The target is a PAC domain-containing protein from Candidatus Campbellbacteria.

Target sequence: MDNENKLISEQYKIIAETSPDCIKLFDKDGNLLYINPGGLKEHGLESIESAIAQNWKAVDTIIDADKPAFLEGLKKAQSGEIVTIEIRHNDTVKERETCLETMAPVKSDKGEIIGIFGVSRDITDIKKMEKEIEQKKSALEKQVEEKTRDLKYKIEELEKINSFMVNRELRMVELKRKIDELESKS

Starting minibinder: MEYYYQDQAVPLVFIAGDGEILDIRESEDEDGIITITADVKMPDGKYKRLVFTYDKKTDLPSVYVYEN

In silico complex, binder last:
């Protein structure tokens, strides 16, 4: 074996071992074959052997509302499709509320599905930022609405004053005309 | 984004299992498709070629296992 190829192979092993993402491999029947240390830590599992012994299932970490989307995604991956979905975790997963799950088939050269791999990335902080932006946008829209209403009221007030001033001028012109008329009869 | 595709390529090493990796190489084409290919000699003397691809535009991976 070339020393360069051995080093590259070990590089990918180190990436798996140090990655904060949960990296999983399943056989075609859904049996867990591999889960990296990040995944073990996320799910409170001591080892791959422990996860297998307790029949650990990814779907059991997902809130009931999101289970149908996860199961549909898994079916698509098992049929040969590549799927990326957002799922929310239940209380069995600490510190990770929302994850971006990618599920993809491992195919033979004949196109047969021989396994499924999954990578789960924590997007909780991204989702928190999105929520904060939406809240600020909603608050700003409310402020714009209020200022628009205030301006509309001010315009209506000025229109009333303008109309009063025009009527006052017309009244004064009429009174002057009457005074001039009375004085000339004199 | 580079680190994300590398995480998804990790199963190649695990799928190689107890096989001897004879060659492993990475390339990127002009369309942003990354390909990682590993040539593996299995203990039974058979050869496998493991091919991981990743489309940087769509964040979609694929894995193929070719056997001789």
């Amino acid at each position: 074996m070339d020393n360069e190829n051995k080093l590259i192979s070990e590089q990918y092993k180190i990436i798996a071992e140090t990655s904060p993402d949960c990296i999983k491999l399943f056989d075609k029947d859904g049996n867990l074959l591999y889960i990296n240390p990040g995944g073990l830590k996320e799910h409170g599992l001591e080892s791959i052997e422990s996860a297998i012994a307790q029949n650990w299932k990814a779907v059991d970490t997902i809130i009931d509302a999101d289970k149908p989307a996860f199961l549909e995604g898994l079916k698509k991956a098992q049929s040969g499709e590549i799927v990326t979905i957002e799922i929310r975790h239940n209380d069995t997963v600490k510190e990770r509320e929302t994850c971006l799950e990618t599920m993809a088939p491992v195919k033979s050269d004949k196109g047969e599905i021989i396994g499924i791999f999954g990578v789960s990335r924590d997007i909780t902080d991204i989702k928190k930022m999105e929520k904060e932006i939406e809240q600020k946008k909603s608050a700003l829209e409310k402020q714009v609405e209020e200022k628009t209403r205030d301006l509309k009221y001010k315009i209506e007030e000025l229109e009333k004053i303008n109309s009063f001033m025009v009527n006052r001028e017309l009244r004064m012109v009429e009174l002057k005309r009457k005074i001039d008329e009375l004085e000339s009869k004199s | 984004m580079e680190y994300y595709y590398q995480d998804q390529a990790v199963p190649l090493v695990f799928i190689a299992g107890d096989g001897e990796i004879l060659d492993i190489r990475e390339s990127e084409d002009e369309d942003g498709i990354i390909t990682i290919t590993a040539d593996v000699k299995m203990p039974d003397g058979k050869y496998k070629r493991l091919v991981f691809t990743y489309d940087k535009k769509t964040d979609l991976p694929s894995v193929y296992v070719y056997e001789n």

All structures and binding outcomes here are computed, not measured.

## Variant 1: V13Q, E20L, D23Y

Problem: True or false: V13Q in the binder's helix, with E20L and D23Y in its first strand, is predicted to cost binding.

Solution: True, predicted binding drops. Neither design docks convincingly, so contacts cannot say why. The starting design remains the reference, the best so far.

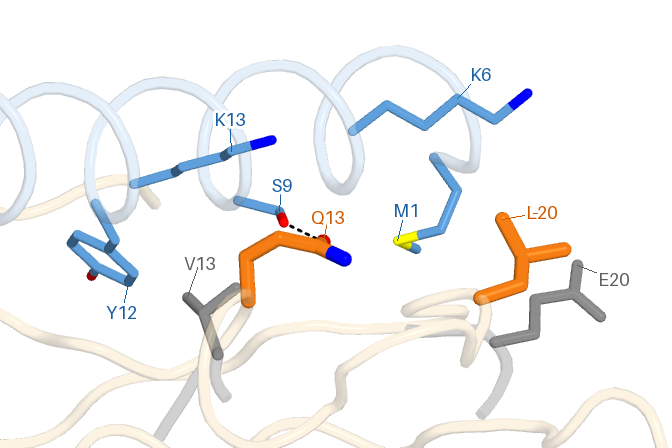
V13Q and E20L near target Ser9, Tyr12 and Lys13, with old side chains gray, new ones orange and target residues blue. In every panel, a dashed line is a polar contact in that particular model; some don't hold up in repeat predictions, and the text doesn't count them.

## Variant 2: P61V

Problem: Does P61V, in the fourth strand, make the modelled binder stickier?

Solution: No, it comes out less sticky. There is still no reliable placement on the target to interpret, and the binder keeps Pro61.

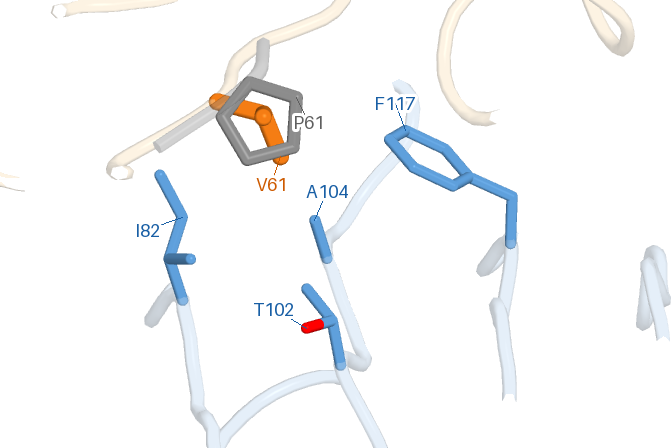
P61V with target Ile82, Thr102, Ala104 and Phe117.

## Variant 3: E20M, I24V, E67S

Problem: What's the likely effect of E20M and I24V in the first strand, plus E67S in the fourth?

Solution: A predicted loss in binding. The docking remains too uncertain to explain it, and the reference stands.

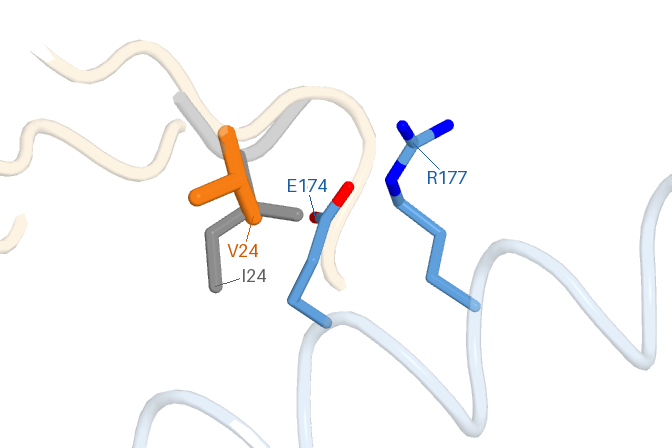
I24V near target Glu174 and Arg177, with the old binder laid onto the new pose.

## Variant 4: V10A, L60E

Problem: Briefly: what do V10A in the helix and L60E in the fourth strand do to binding?

Solution: They improve it in the prediction, and this becomes the reference. The binder now settles into a definite position, with its Ala10 against target Ala16 and its Glu60 against target Ile82. A smaller side chain may let the helix approach more closely, but neither substitution can be credited alone.

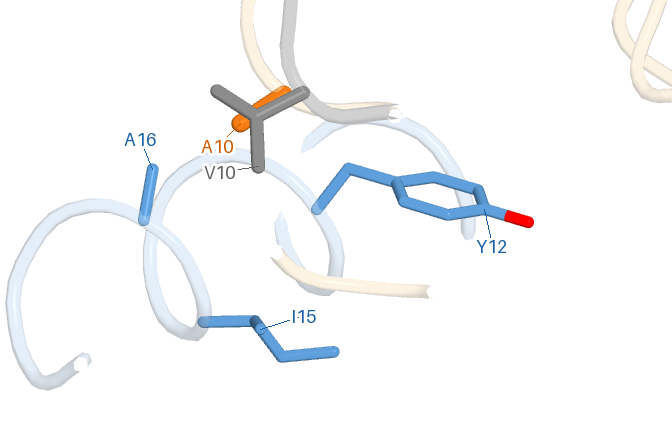
V10A with target Tyr12, Ile15 and Ala16.

## Variant 5: D7Q, P11F, I15F

Problem: Is binding preserved, improved or reduced following the helix substitutions D7Q, P11F and I15F?

Solution: Predicted binding is improved, and all three carry forward. Binder Asp7 hydrogen-bonds to target Ser19 but lies near the negative Asp21. Neutral Gln7 instead rests on target Phe117 and Val119. Binder Phe11 keeps proline's contact with target Phe117, while Phe15 retains target Leu25 and adds Val106.

The binder also shifts: its Gln6 and Ala9 gain contacts, while its Glu26 loses a hydrogen bond to target Tyr12. Less charge repulsion, removal of a helix proline and wider hydrophobic coverage could each contribute.

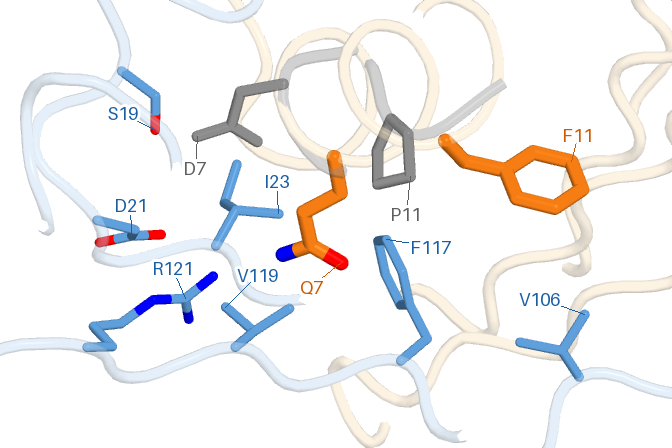
D7Q and P11F with target Ser19, Asp21, Phe117 and Val119.

## Variant 6: I21F

Problem: May I ask whether I21F, in the first strand, is bad news for binding?

Solution: It is predicted to be neither good nor bad, so the reference stays. Binder Ile21 touches target Ile8 and Ser9, whereas phenylalanine meets only Ser9. A new contact between binder Tyr5 and target Ile15 may offset that loss.

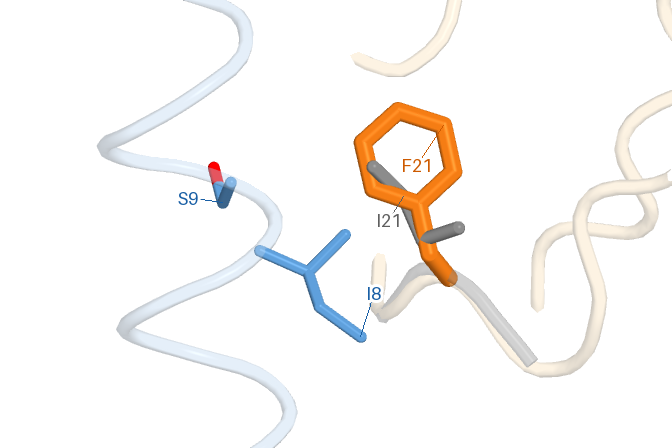
I21F beside target Ile8 and Ser9.

## Variant 7: Q7E, Q8G, S62N

Problem: True or false: Q7E and Q8G in the helix, with S62N in the fourth strand, would cost some binding.

Solution: True, computed binding falls, and all three are dropped. Binder Glu7 keeps glutamine's contacts with target Phe117 and Val119 but returns a negative charge to the vicinity of target Asp21. Binder Gly8 gives up a faint touch on target Tyr12 and may loosen the helix, while position 62 only grazes target Ile82 either way. Repulsion fits variant 5 too, though neither variant isolates it.

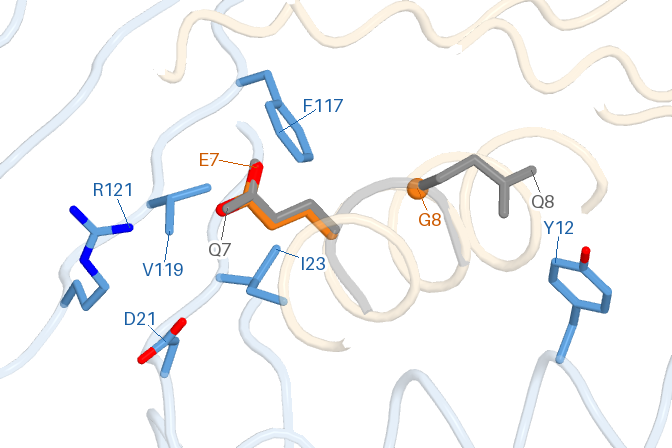
Q7E and Q8G with target Tyr12, Asp21, Phe117 and Val119.

## Variant 8: A10G, E20Y

Problem: Do A10G in the helix and E20Y in the first strand make this binder stickier?

Solution: No, it is expected to be less sticky, and the reference holds. Binder Ala10 nestles against target Ile23 and Tyr34, which glycine, lacking the methyl group, hardly reaches. Binder Tyr20 trades glutamate's hydrogen bond with target Asn5 for a glancing contact with Ser9. Either loss could matter.

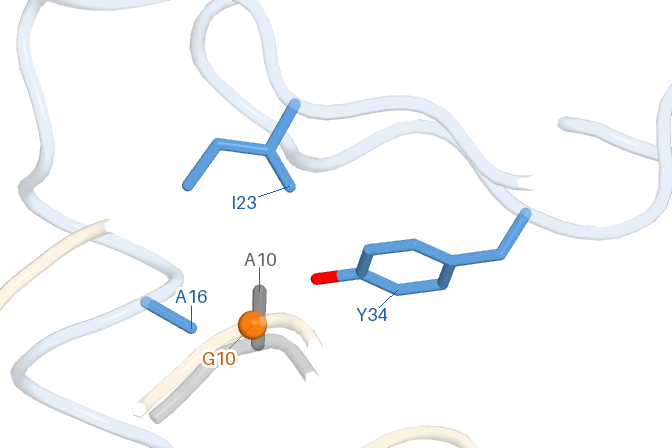
A10G with target Ala16, Ile23 and Tyr34.

## Variant 9: V63P

Problem: What's the likely effect of V63P in the fourth strand?

Solution: A large predicted gain in binding, making this the reference. Like valine, binder Pro63 lies against target Val106 and Phe117 and makes a backbone hydrogen bond with Lys107. The addition is nearby, where binder Val65 forms a backbone hydrogen bond with target Asp109. Proline can still accept a hydrogen bond through its carbonyl, and its ring may hold the strand in a shape suited to pairing with the target.

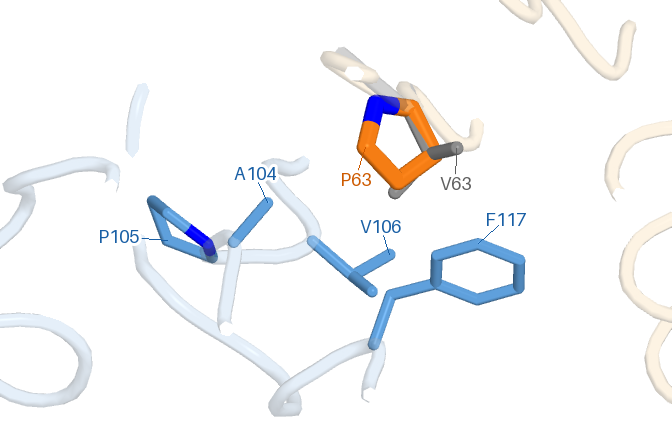
V63P with target Ala104, Pro105, Val106 and Phe117.

## Variant 10: A10G, P63A

Problem: Briefly: A10G in the helix, P63A in the fourth strand, and binding?

Solution: The pair greatly impairs predicted binding and is discarded. Binder Gly10 again loses most of its contact with target Ile23 and Tyr34. Binder Ala63 keeps target Val106 and the backbone bond to Lys107, but both it and binder Pro61 lose target Phe117. Trimming two hydrophobic contacts probably explains the drop, in unknown proportions.

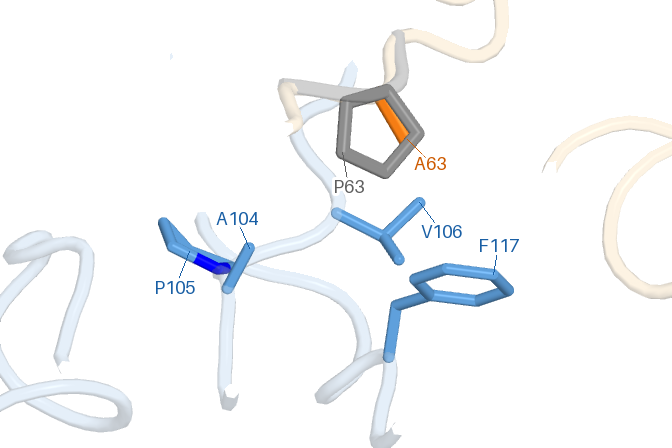
P63A with target Ala104, Pro105, Val106 and Phe117.

## Variant 11: Y3Q

Problem: Is binding preserved, improved or reduced following Y3Q, early in the helix?

Solution: Reduced, according to the prediction, so binder Tyr3 stays. The tyrosine leans on target Pro20 and Arg121, while glutamine offers a hydrogen bond to Arg121 instead. The broad aromatic surface seems worth more than that bond, even with new fourth-strand contacts to target Ala104 and Pro105.

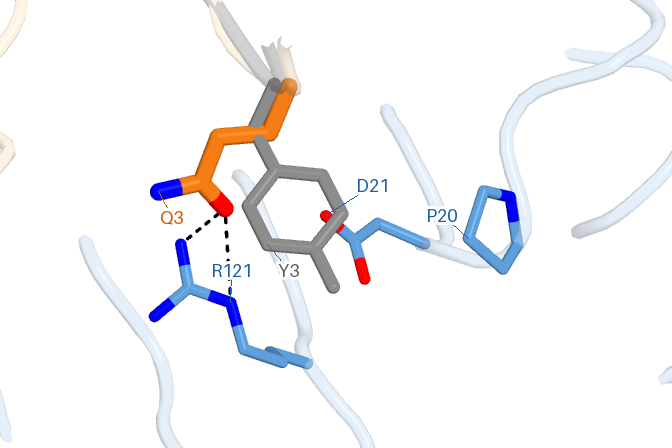
Y3Q with target Pro20, Asp21 and Arg121.

## Variant 12: F11M, V65Q

Problem: If you don't mind my asking, are F11M in the helix and V65Q in the fourth strand bad news for binding?

Solution: Yes, very bad news in the prediction, and neither is kept. Binder Val65 makes backbone hydrogen bonds with target Lys107 and Asp109 and touches Ile114, whereas Gln65 merely brushes Lys107 and Ser108. Binder Met11 makes more contact than the lightly engaged Phe11, reaching target Ile23, Tyr34 and Phe117, but the binder shifts and its Gln6, Gln7 and Ala9 lose contacts. Valine favors strands, so disrupted pairing is a plausible cause, though methionine may share the blame.

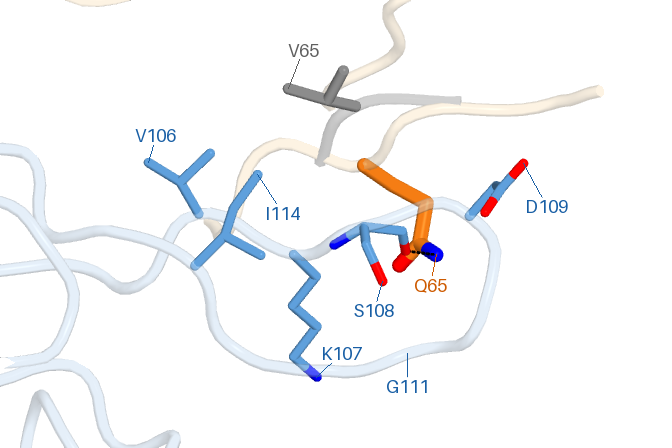
V65Q with target Lys107, Ser108, Asp109 and Ile114.

## Variant 13: A9E

Problem: True or false: A9E in the helix would cost the binder some binding.

Solution: True, modelled binding weakens, and alanine stays. Binder Ala9 fits against target Tyr12, Ile15 and Ala16. Glutamate gains a hydrogen bond to the backbone of target Lys13 but leaves Ile15. Binder Leu12 and Val13 also lose target Tyr12, and binder Ala10 loses target Tyr34, suggesting that the longer, charged side chain unseats its neighbors.

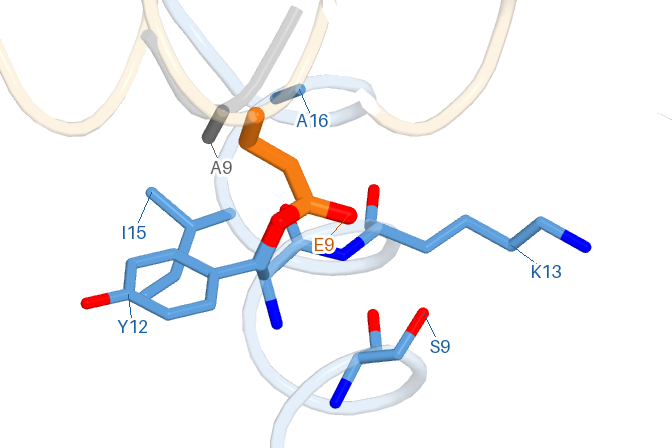
A9E with target Tyr12, Lys13, Ile15 and Ala16.

## Variant 14: E20D, F52K, E60Q

Problem: Do E20D, F52K and E60Q, in the first, third and fourth strands, make the binder stickier?

Solution: No, it is predicted to be far less sticky, and the reference stands. There, binder Glu20, Phe52 and Glu60 touch target Asn5, Phe117 and Ile82, respectively. The variant has no dependable docking to compare. A charged lysine beside hydrophobic Phe117 is a reasonable suspect, but an unproven one.

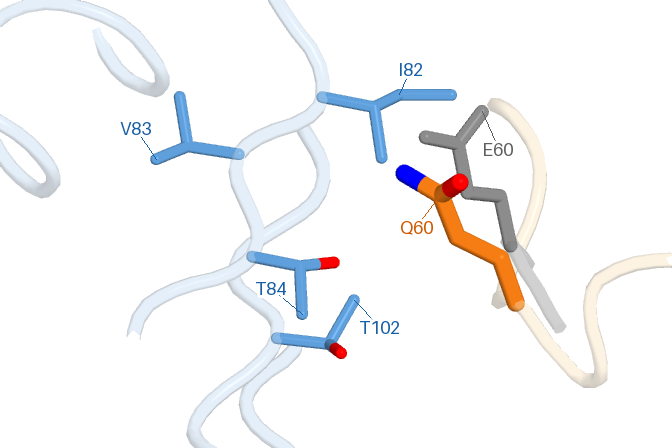
E60Q near target Ile82, Thr84 and Thr102, with the variant laid onto the earlier design's pose.

## Variant 15: E60D

Problem: What's the likely effect of E60D in the fourth strand?

Solution: A loss in predicted binding, so binder Glu60 stays. Both side chains touch target Ile82, leaving no obvious local explanation. Elsewhere some contacts appear, but binder Glu20 loses target Asn5 and binder Val65 loses its backbone bond to target Asp109. The shorter side chain may change how the strand sits.

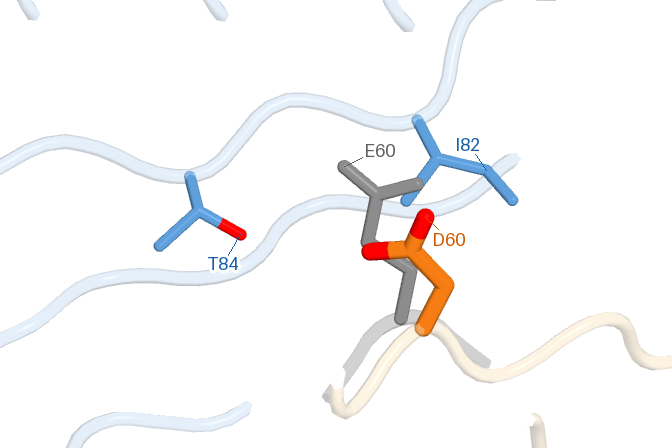
E60D beside target Ile82 and Thr84.

## What this target wants

The best design overall is variant 9, which carries D7Q, V10A, P11F, I15F, L60E and V63P. It has a confidently modelled interface and is predicted to bind far better than the start.

Final sequence: MEYYYQQQAAFLVFFAGDGEILDIRESEDEDGIITITADVKMPDGKYKRLVFTYDKKTDEPSPYVYEN

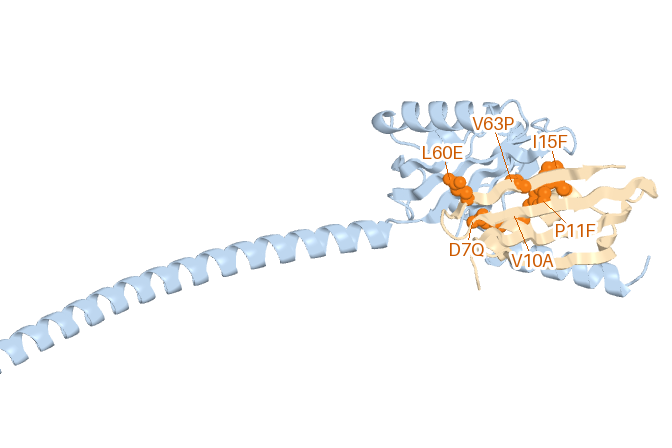
The final complex, with the target pale blue, the binder pale orange and side chains that differ from the start as orange spheres.

The predictions favor a binder that combines a closely fitting helix with a paired strand. On the helix, they favor aromatic Tyr3 against target Pro20 and Arg121, and small Ala9 against target Tyr12, Ile15 and Ala16. Evidence from combined substitutions also points to neutral Gln7 near target Asp21, Ala10 against target Ile23 and Tyr34, and Phe15 across target Leu25 and Val106.

On the fourth strand, binder Pro63 has the clearest support, and glutamate beats aspartate at position 60. Binder Val65 supplies backbone pairing with target Lys107 and Asp109, while nonpolar binder residues Phe52, Pro61 and Pro63 gather around target Phe117.

The predictions disfavor glutamine at binder position 3 and glutamate at 9, although each adds a hydrogen bond. More tentatively, they argue against a negative charge at 7, glycine at 10, lysine at 52, alanine at 63 and glutamine at 65.